The target is a bacterial polymerase beta nucleotidyltransferase domain-containing protein.

Target sequence: MKYGLPINTLVKIQNVFAQHPEVEQVLLYGSRAKGNYKPGSDIDLTILGSDANEQLLSLLLTQLDDLNTPYLMDVSLYSQIDSVDLKKHIDNYGQVFYSRSLK

Starting binder sequence: QSLEEIFEKLVELFEKYKDLMIKFGMPRRKKFIEKLIELYKKNKDEETLIVLRDQVFDAKDEVERELAQ

Co-folded model of the target and the binder:
């Protein structure tokens, strides 16, 4: 278990991101990052990458949905978040869920 | 209490709140709970039931907060 998620679920999600080099990092935020989650809480993710755009996000959402995990996933592009409060929360509590292989 | 008895109670609870969920702006969460119900029927797995429980009770709590306003 990591972030209150089974390791197999984590790996499945991370493998989707790993297929797309435009995804440089993914930050986990929300209750799972703060540690005050329930087992069935949402998975809140935001994507970092200068080449990550809405077309990529749409494809990622489809691929993540196809995993058929029982979790509601909220996935966004960090650069497109307008809420100051949300960005502050991500900056303060965000945890690195995925990093592109450093090579 | 068996997993099937818990499931039936969760479905019954969801049915009470689903229309109010639409009224209070939660159509995406309603649709997700419906997907979880179908996923549990197919797979009968405890993980799906746990997530369903938490989602139904969170939806109930949100509806009750809206009603109290």
């Amino acid at each position: 278990m990591k972030y209150g998620l089974p390791i197999n679920t984590l790996v499945k999600i991370q493998n989707v991101f790993a297929q797309h080099p435009e995804v440089e990092q993914v930050l986990l935020y929300g209750s799972r990052a703060k540690g005050n989650y329930k087992p069935g809480s949402d998975i809140d993710l935001t994507i970092l990458g200068s080449d990550a755009n809405e077309q990529l996000l749409s494809l990622l959402l489809t691929q993540l949905d196809d995993l058929n995990t029982p979790y509601l996933m909220d996935v966004s592009l960090y650069s497109q978040i307008d809420s100051v409060d949300l960005k502050k929360h991500i900056d303060n509590y965000g945890q690195v869920f995925y990093s592109r292989s450093l090579k | 209490q068996s997993l099937e008895e818990i499931f039936e109670k969760l479905v019954e609870l969801f049915e009470k709140y689903k229309d109010l969920m639409i009224k209070f702006g939660m159509p995406r969460r309603k649709k997700f709970i419906e997907k979880l119900i179908e996923l549990y029927k197919k797979n009968k797995d405890e993980e799906t039931l746990i997530v369903l429980r938490d989602q139904v009770f969170d939806a109930k709590d949100e509806v009750e907060r809206e009603l109290a306003q």

All structures and binding effects described here are computed predictions, not laboratory measurements.

## Variant 1

Problem: The starting binder is the first template, the running best on which swaps are made. What do p.Arg29Lys in helix 2 and p.Glu47Tyr in helix 3 do?

Solution: They are expected to hurt. In the template, Arg29 forms a salt bridge with target Asp42, while Glu47 rests against target Pro70 and hydrogen-bonds to target Tyr71. The variant cannot be placed reliably, so its contacts are unknown.

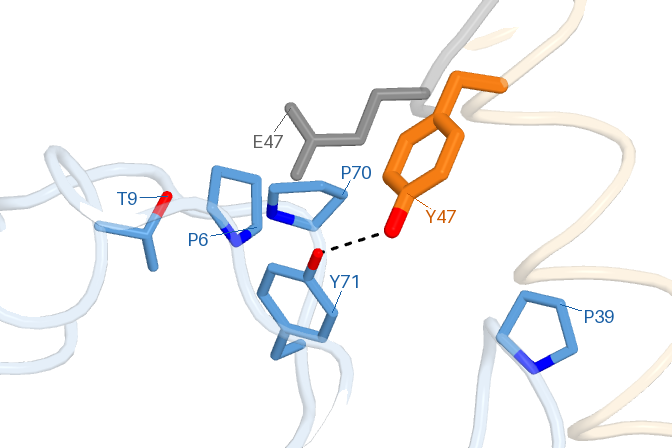
The p.Glu47Tyr swap, old side chain gray and new orange, with target residues including Pro70 and Tyr71 in blue. The close-ups each come from a single predicted structure, whose polar contacts are dashed; the text goes by what most predictions agree on, which may be fewer bonds.

## Variant 2

Problem: How does p.Leu39Phe in helix 2 fare?

Solution: Little change is expected, and the template stays. Leucine touches target Pro70, whereas phenylalanine meets target Asn68, apparently an even trade.

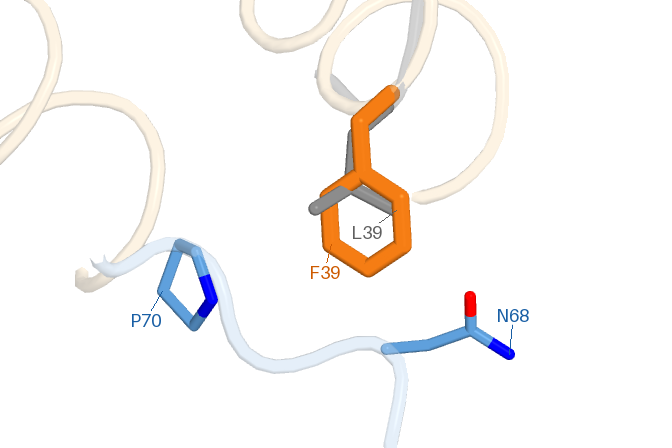
The p.Leu39Phe swap beside target Asn68 and Pro70.

## Variant 3

Problem: What follows from p.Pro27Lys in helix 2?

Solution: It is expected to be neutral and is not kept. Neither side chain makes lasting contact with the target.

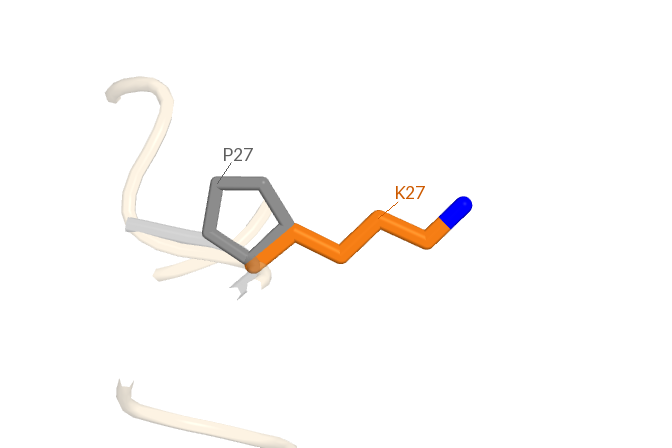
The p.Pro27Lys swap, with no target residue close enough to draw.

## Variant 4

Problem: What does p.Val51Arg do in helix 3?

Solution: This swap is expected to hurt. Valine nestles against target Gly40, Pro70 and Tyr71. Arginine adds a hydrogen bond to the target's Pro39 backbone but leaves Tyr71, and binder Leu36, Leu39 and Glu47 lose target Pro70. The long, charged side chain probably crowds this patch.

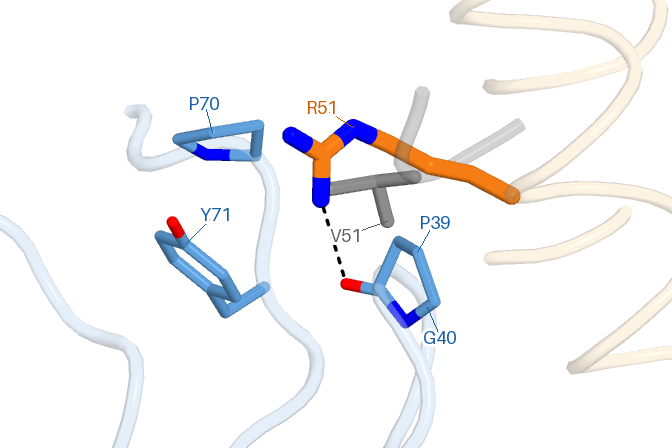
The p.Val51Arg swap among target Pro39, Gly40, Pro70 and Tyr71.

## Variant 5

Problem: How do p.Lys35Tyr in helix 2 and p.Asp58Thr in helix 3 fare together?

Solution: They are expected to help greatly, and both enter the template. Position 35 trades a salt bridge with target Asp65 for a hydrogen bond to the target's Thr69 backbone, while position 58 gives up its bridge to target Lys38. Binder Leu39 gains target Asn68, and binder Glu47 gains target Pro6 and Thr9. This fit may outweigh the lost charge pairs, though neither swap can be credited alone.

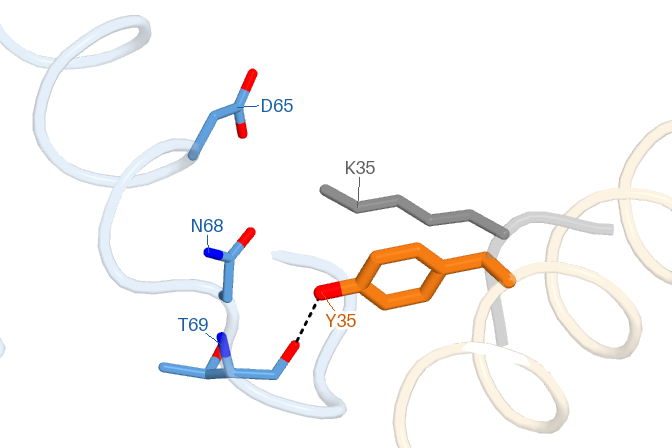
The p.Lys35Tyr swap near target Asp65, Asn68 and Thr69.

## Variant 6

Problem: What happens with p.Leu39Ala and p.Glu47Asp?

Solution: The pair is expected to hurt badly. Ala39 loses leucine's contacts with target Asn68 and Pro70. Asp47 loses all of glutamate's, including hydrogen bonds to target Thr9 and Tyr71, and the binder shifts. Since charge is preserved, shorter reach is a likely cause.

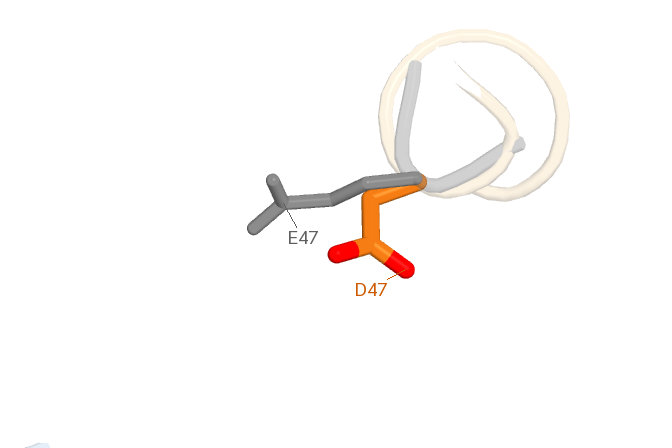
The p.Glu47Asp swap, with the old binder overlaid on the new pose and no target residue close enough to draw.

## Variant 7

Problem: What comes of p.Phe32Tyr and p.Tyr35Met in helix 2, with p.Asp54Ile in helix 3?

Solution: Together they are expected to hurt severely. Tyr32 keeps target Leu72 but exchanges packing against target Pro70 and Tyr71 for a bond to that proline's backbone. Met35 loses the bond to target Thr69. Ile54 touches target Pro39 but cannot replace aspartate's hydrogen bond to target Gly40. Binder Val51 and Gln55 also lose that glycine, suggesting that helix 3 loosens.

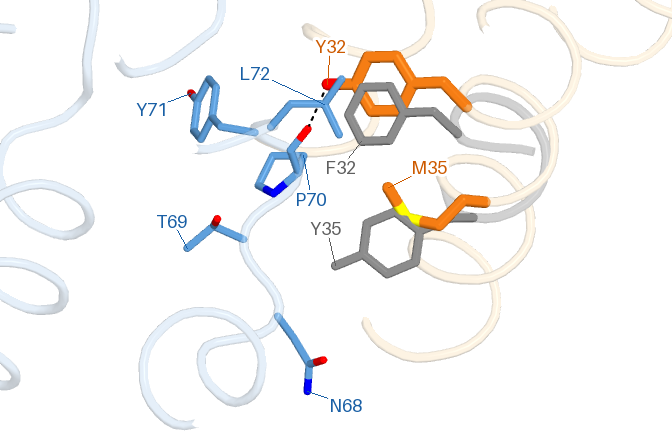
The p.Phe32Tyr and p.Tyr35Met swaps along target Asn68 to Leu72.

## Variant 8

Problem: How does the template respond to p.Val51Tyr and p.Asp54Lys?

Solution: These swaps are expected to hurt greatly. No dependable arrangement of the complex emerges. Tyrosine may be too bulky for valine's place against target Gly40, Pro70 and Tyr71, while lysine replaces a hydrogen-bond partner of that glycine with positive charge near target Lys38.

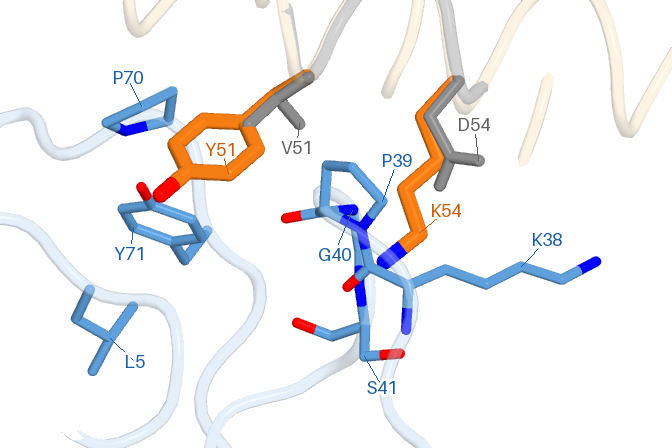
The p.Val51Tyr and p.Asp54Lys swaps overlaid on the template's pose, near target Lys38, Gly40, Pro70 and Tyr71.

## Variant 9

Problem: What does p.Tyr35Gln do alone?

Solution: It is expected to hurt sharply. The bond to the target's Thr69 backbone disappears with nothing in its place. Glutamine can form hydrogen bonds, but perhaps lacks the reach and rigidity of tyrosine.

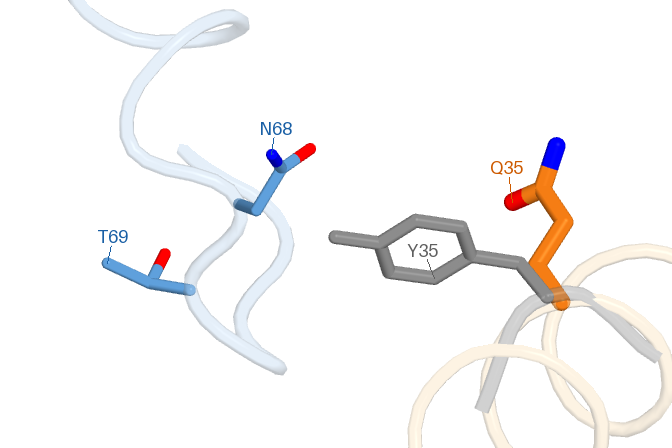
The p.Tyr35Gln swap beside target Asn68 and Thr69.

## Variant 10

Problem: What about p.Tyr35Asn with p.Thr48Asp in helix 3?

Solution: This combination is expected to hurt a great deal. Asn35 loses the bond to target Thr69, Asp48 loses threonine's contact with target Pro70, and the binder moves. A charged group probably suits the nonpolar proline ring poorly.

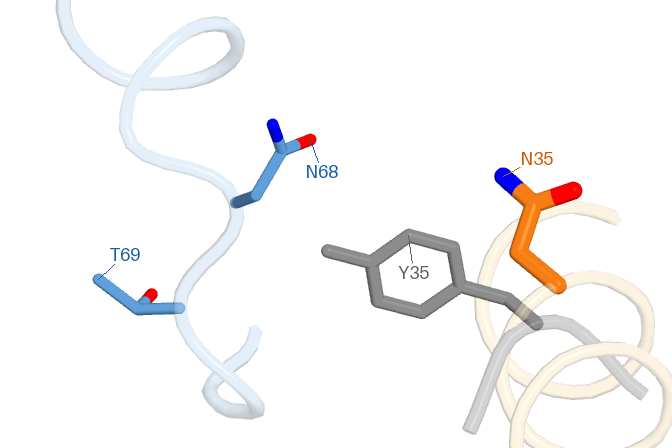
The p.Tyr35Asn swap beside target Asn68 and Thr69.

## Variant 11

Problem: How does p.Tyr35Leu fare?

Solution: Leucine is expected to hurt badly. It has no hydroxyl to bond with target Thr69 and finds no other stable contact, so hydrophobicity alone seems insufficient in this template.

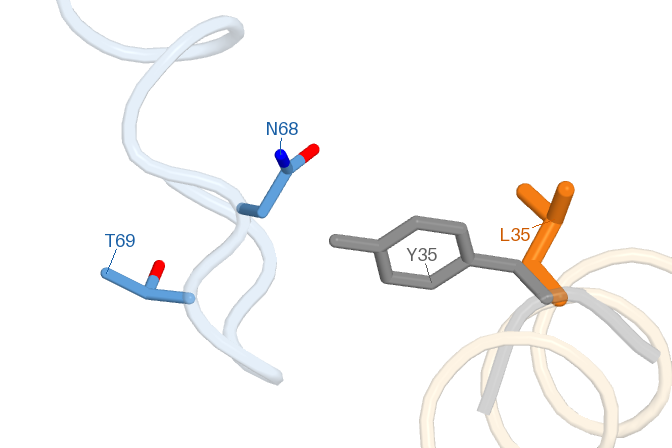
The p.Tyr35Leu swap beside target Asn68 and Thr69.

## Variant 12

Problem: What is the effect of p.Phe32His?

Solution: Histidine is expected to help and joins the template. Phenylalanine only lies against target Pro70, Tyr71 and Leu72. Histidine still touches the latter two and hydrogen-bonds to the target backbone at Pro70 and Leu72. A compact ring with polar nitrogens seems well suited to this loop's available backbone. Binder Arg28 also regains a bond to target Met73, and binder Arg29 and Gln55 regain target Asp42, although Glu47 loses target Pro6 and Thr9.

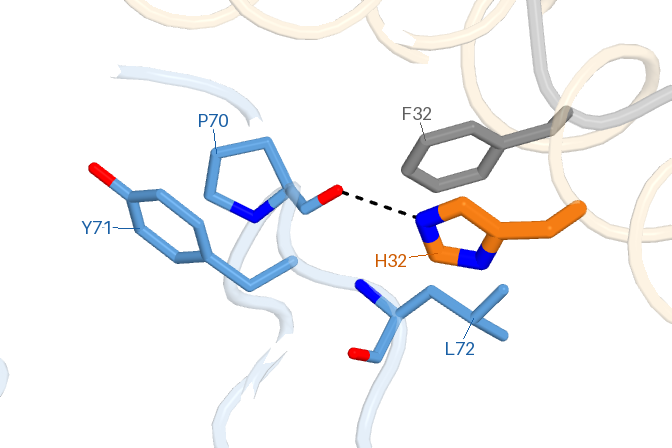
The p.Phe32His swap against target Pro70, Tyr71 and Leu72.

## Variant 13

Problem: What do p.Leu36Ala and p.Leu39Tyr in helix 2 do alongside p.Glu47Lys?

Solution: They are expected to hurt severely. Positions 36 and 39 still touch target Pro70, but Lys47 loses glutamate's hold on target Pro70 and Tyr71. Binder His32 changes hydrogen-bond partners, and Tyr35 releases target Thr69. The charge reversal is a plausible contributor, though it is not tested alone.

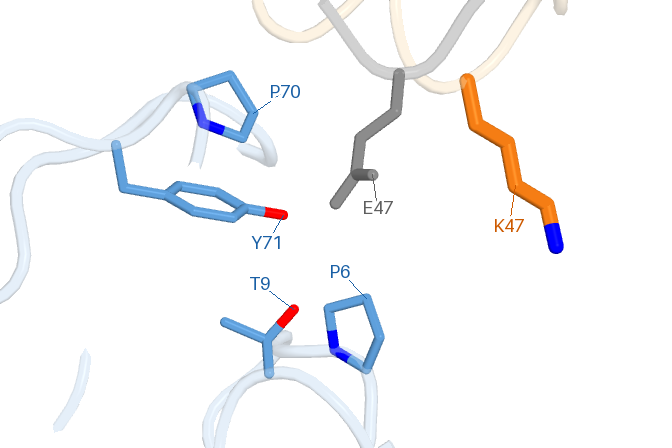
The p.Glu47Lys swap near target Pro6, Thr9, Pro70 and Tyr71.

## Variant 14

Problem: How do p.Arg29Lys, p.Lys30Ala and p.His32Tyr, all in helix 2, fare?

Solution: No real difference is expected, so the template stands. Lys29 loses target Asp42 and Leu72, and position 30 stays out of contact. Tyr32 keeps the bond to target Pro70 but now only touches target Leu72. Renewed contacts from Leu39 to target Asn68, and from Glu47 to target Pro6 and Thr9, may compensate.

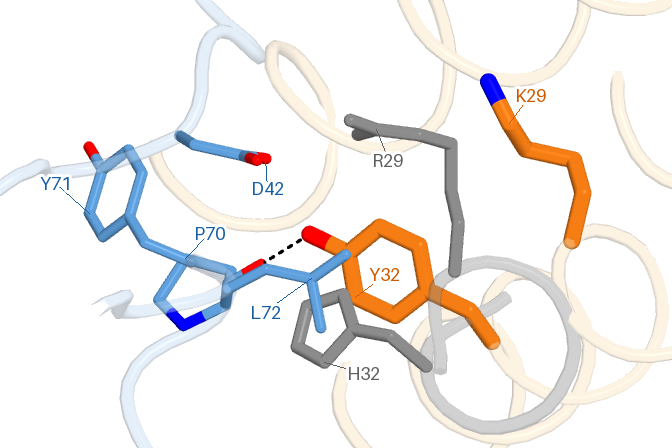
The p.His32Tyr and p.Arg29Lys swaps with target Asp42, Pro70, Tyr71 and Leu72.

## Variant 15

Problem: What follows from p.Arg28Met and p.Tyr35His in helix 2?

Solution: The pair is expected to hurt. Arg28 touches target Leu72 and bonds to the target's Met73 backbone, while Tyr35 bonds to target Thr69. Neither replacement holds a contact, perhaps because methionine lacks a side-chain hydrogen-bond donor and histidine is too short.

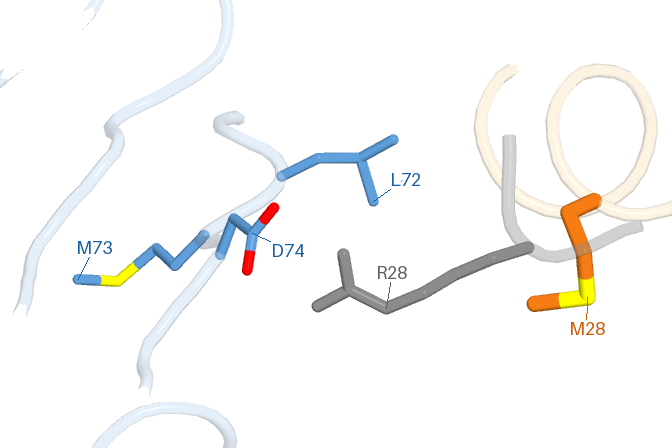
The p.Arg28Met swap near target Leu72, Met73 and Asp74.

## Variant 16

Problem: What does p.Asp54Val do?

Solution: Valine is expected to hurt. It keeps contact with target Lys38 and Gly40 and adds target Pro39, but forfeits the hydrogen bond to the glycine's backbone. Extra packing apparently cannot replace an acidic hydrogen-bond acceptor beside a lysine.

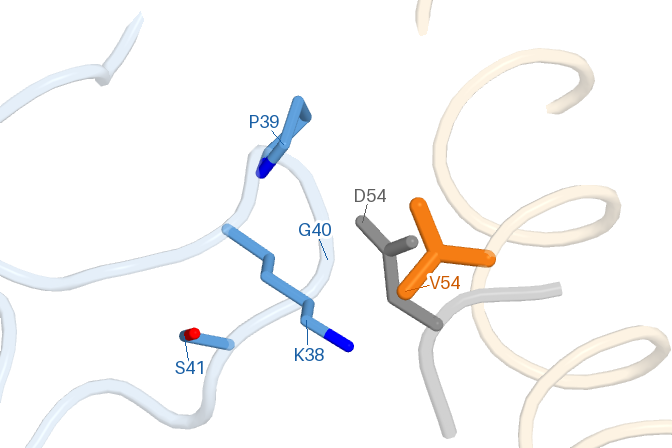
The p.Asp54Val swap along target Lys38 to Ser41.

## Variant 17

Problem: What happens with p.Leu36Phe and p.Glu47Leu?

Solution: They are expected to hurt greatly. Both original residues touch target Pro70, and Glu47 bonds to target Tyr71. Added bulk and a missing carboxylate could both matter, but the variant's placement is too uncertain to tell.

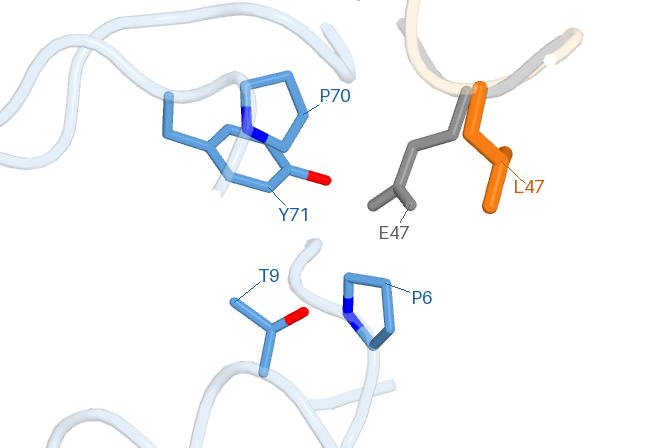
The p.Glu47Leu swap overlaid on the template's pose, near target Pro6, Thr9, Pro70 and Tyr71.

## Variant 18

Problem: How do p.Arg29Asn and p.Tyr35Met fare?

Solution: The expected effect is about neutral, and neither is kept. Asn29 loses target Asp42 and Leu72, but binder Arg28 takes over the salt bridge. Met35 trades the bond to target Thr69 for packing against target Pro70. Tyrosine thus seems replaceable when its substitute finds another contact, which methionine does not in variant 7.

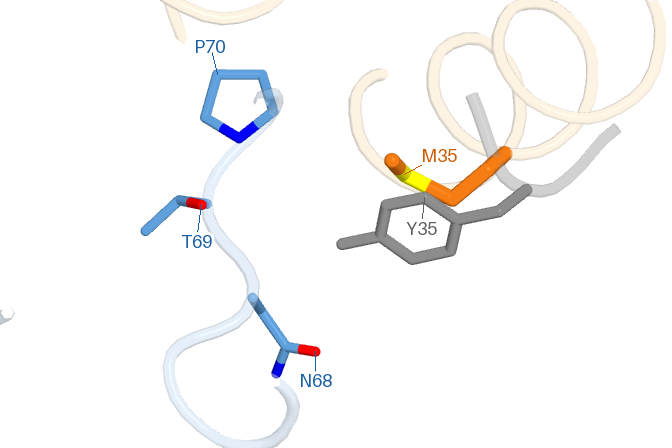
The p.Tyr35Met swap near target Asn68, Thr69 and Pro70.

## Variant 19

Problem: What comes of p.Lys9Glu in helix 1, p.Pro27Glu in helix 2 and p.Gln55Val in helix 3?

Solution: They are expected to help, and all enter the template. Positions 9 and 27 have no lasting target contact before or after. Val55 only grazes target Gly40, giving up glutamine's bonds to target Gly40 and Asp42. Binder Arg28 replaces Arg29 in the bridge to that aspartate, while Leu39 and Glu47 regain target Asn68 and Pro6, respectively. These contacts do not clearly explain the gain.

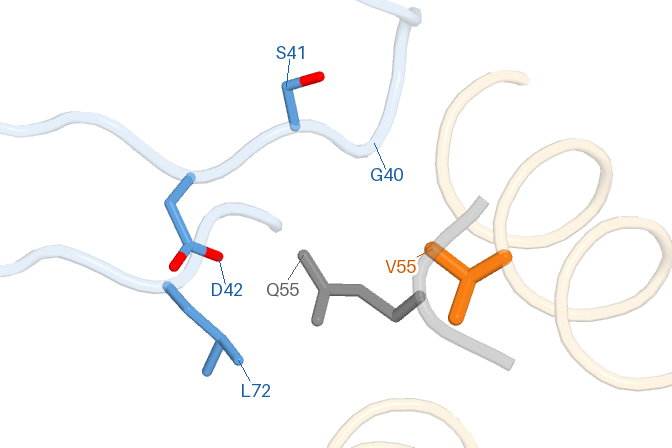
The p.Gln55Val swap near target Gly40, Ser41, Asp42 and Leu72.

## What the target wants

Variant 19 is the best overall and is predicted to bind far better than the start. It carries p.Lys9Glu, p.Pro27Glu, p.Phe32His, p.Lys35Tyr, p.Gln55Val and p.Asp58Thr.

Final binder sequence: QSLEEIFEELVELFEKYKDLMIKFGMERRKKHIEYLIELYKKNKDEETLIVLRDVVFTAKDEVERELAQ

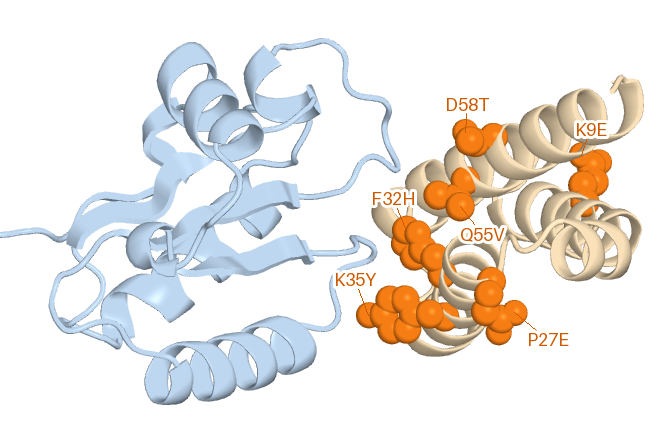
The final complex, with the target pale blue, the binder pale orange and side chains that differ from the start as orange spheres.

The predictions favor a binder whose helices 2 and 3 grip two target loops, Lys38 to Asp42 and Asn68 to Leu72. Binder Leu36, Leu39, Thr48 and Val51 surround target Pro70 with modest, uncharged side chains. Around them, hydrogen bonds reach the target backbone: a polar ring, His32, to target Pro70; a long aromatic, Tyr35, to target Thr69; and an acid, Asp54, to target Gly40. Binder Glu47 has the length to bond with target Thr9 and Tyr71, Arg28 pairs with target Asp42, and Asp54 and Thr58 engage target Lys38.

The predictions disfavor bulky residues at binder position 51, nonpolar or positive ones at 54, and replacements for Tyr35 that find no contact. They also argue against replacing Glu47 or putting an acid at 48, although that evidence comes only from combined swaps.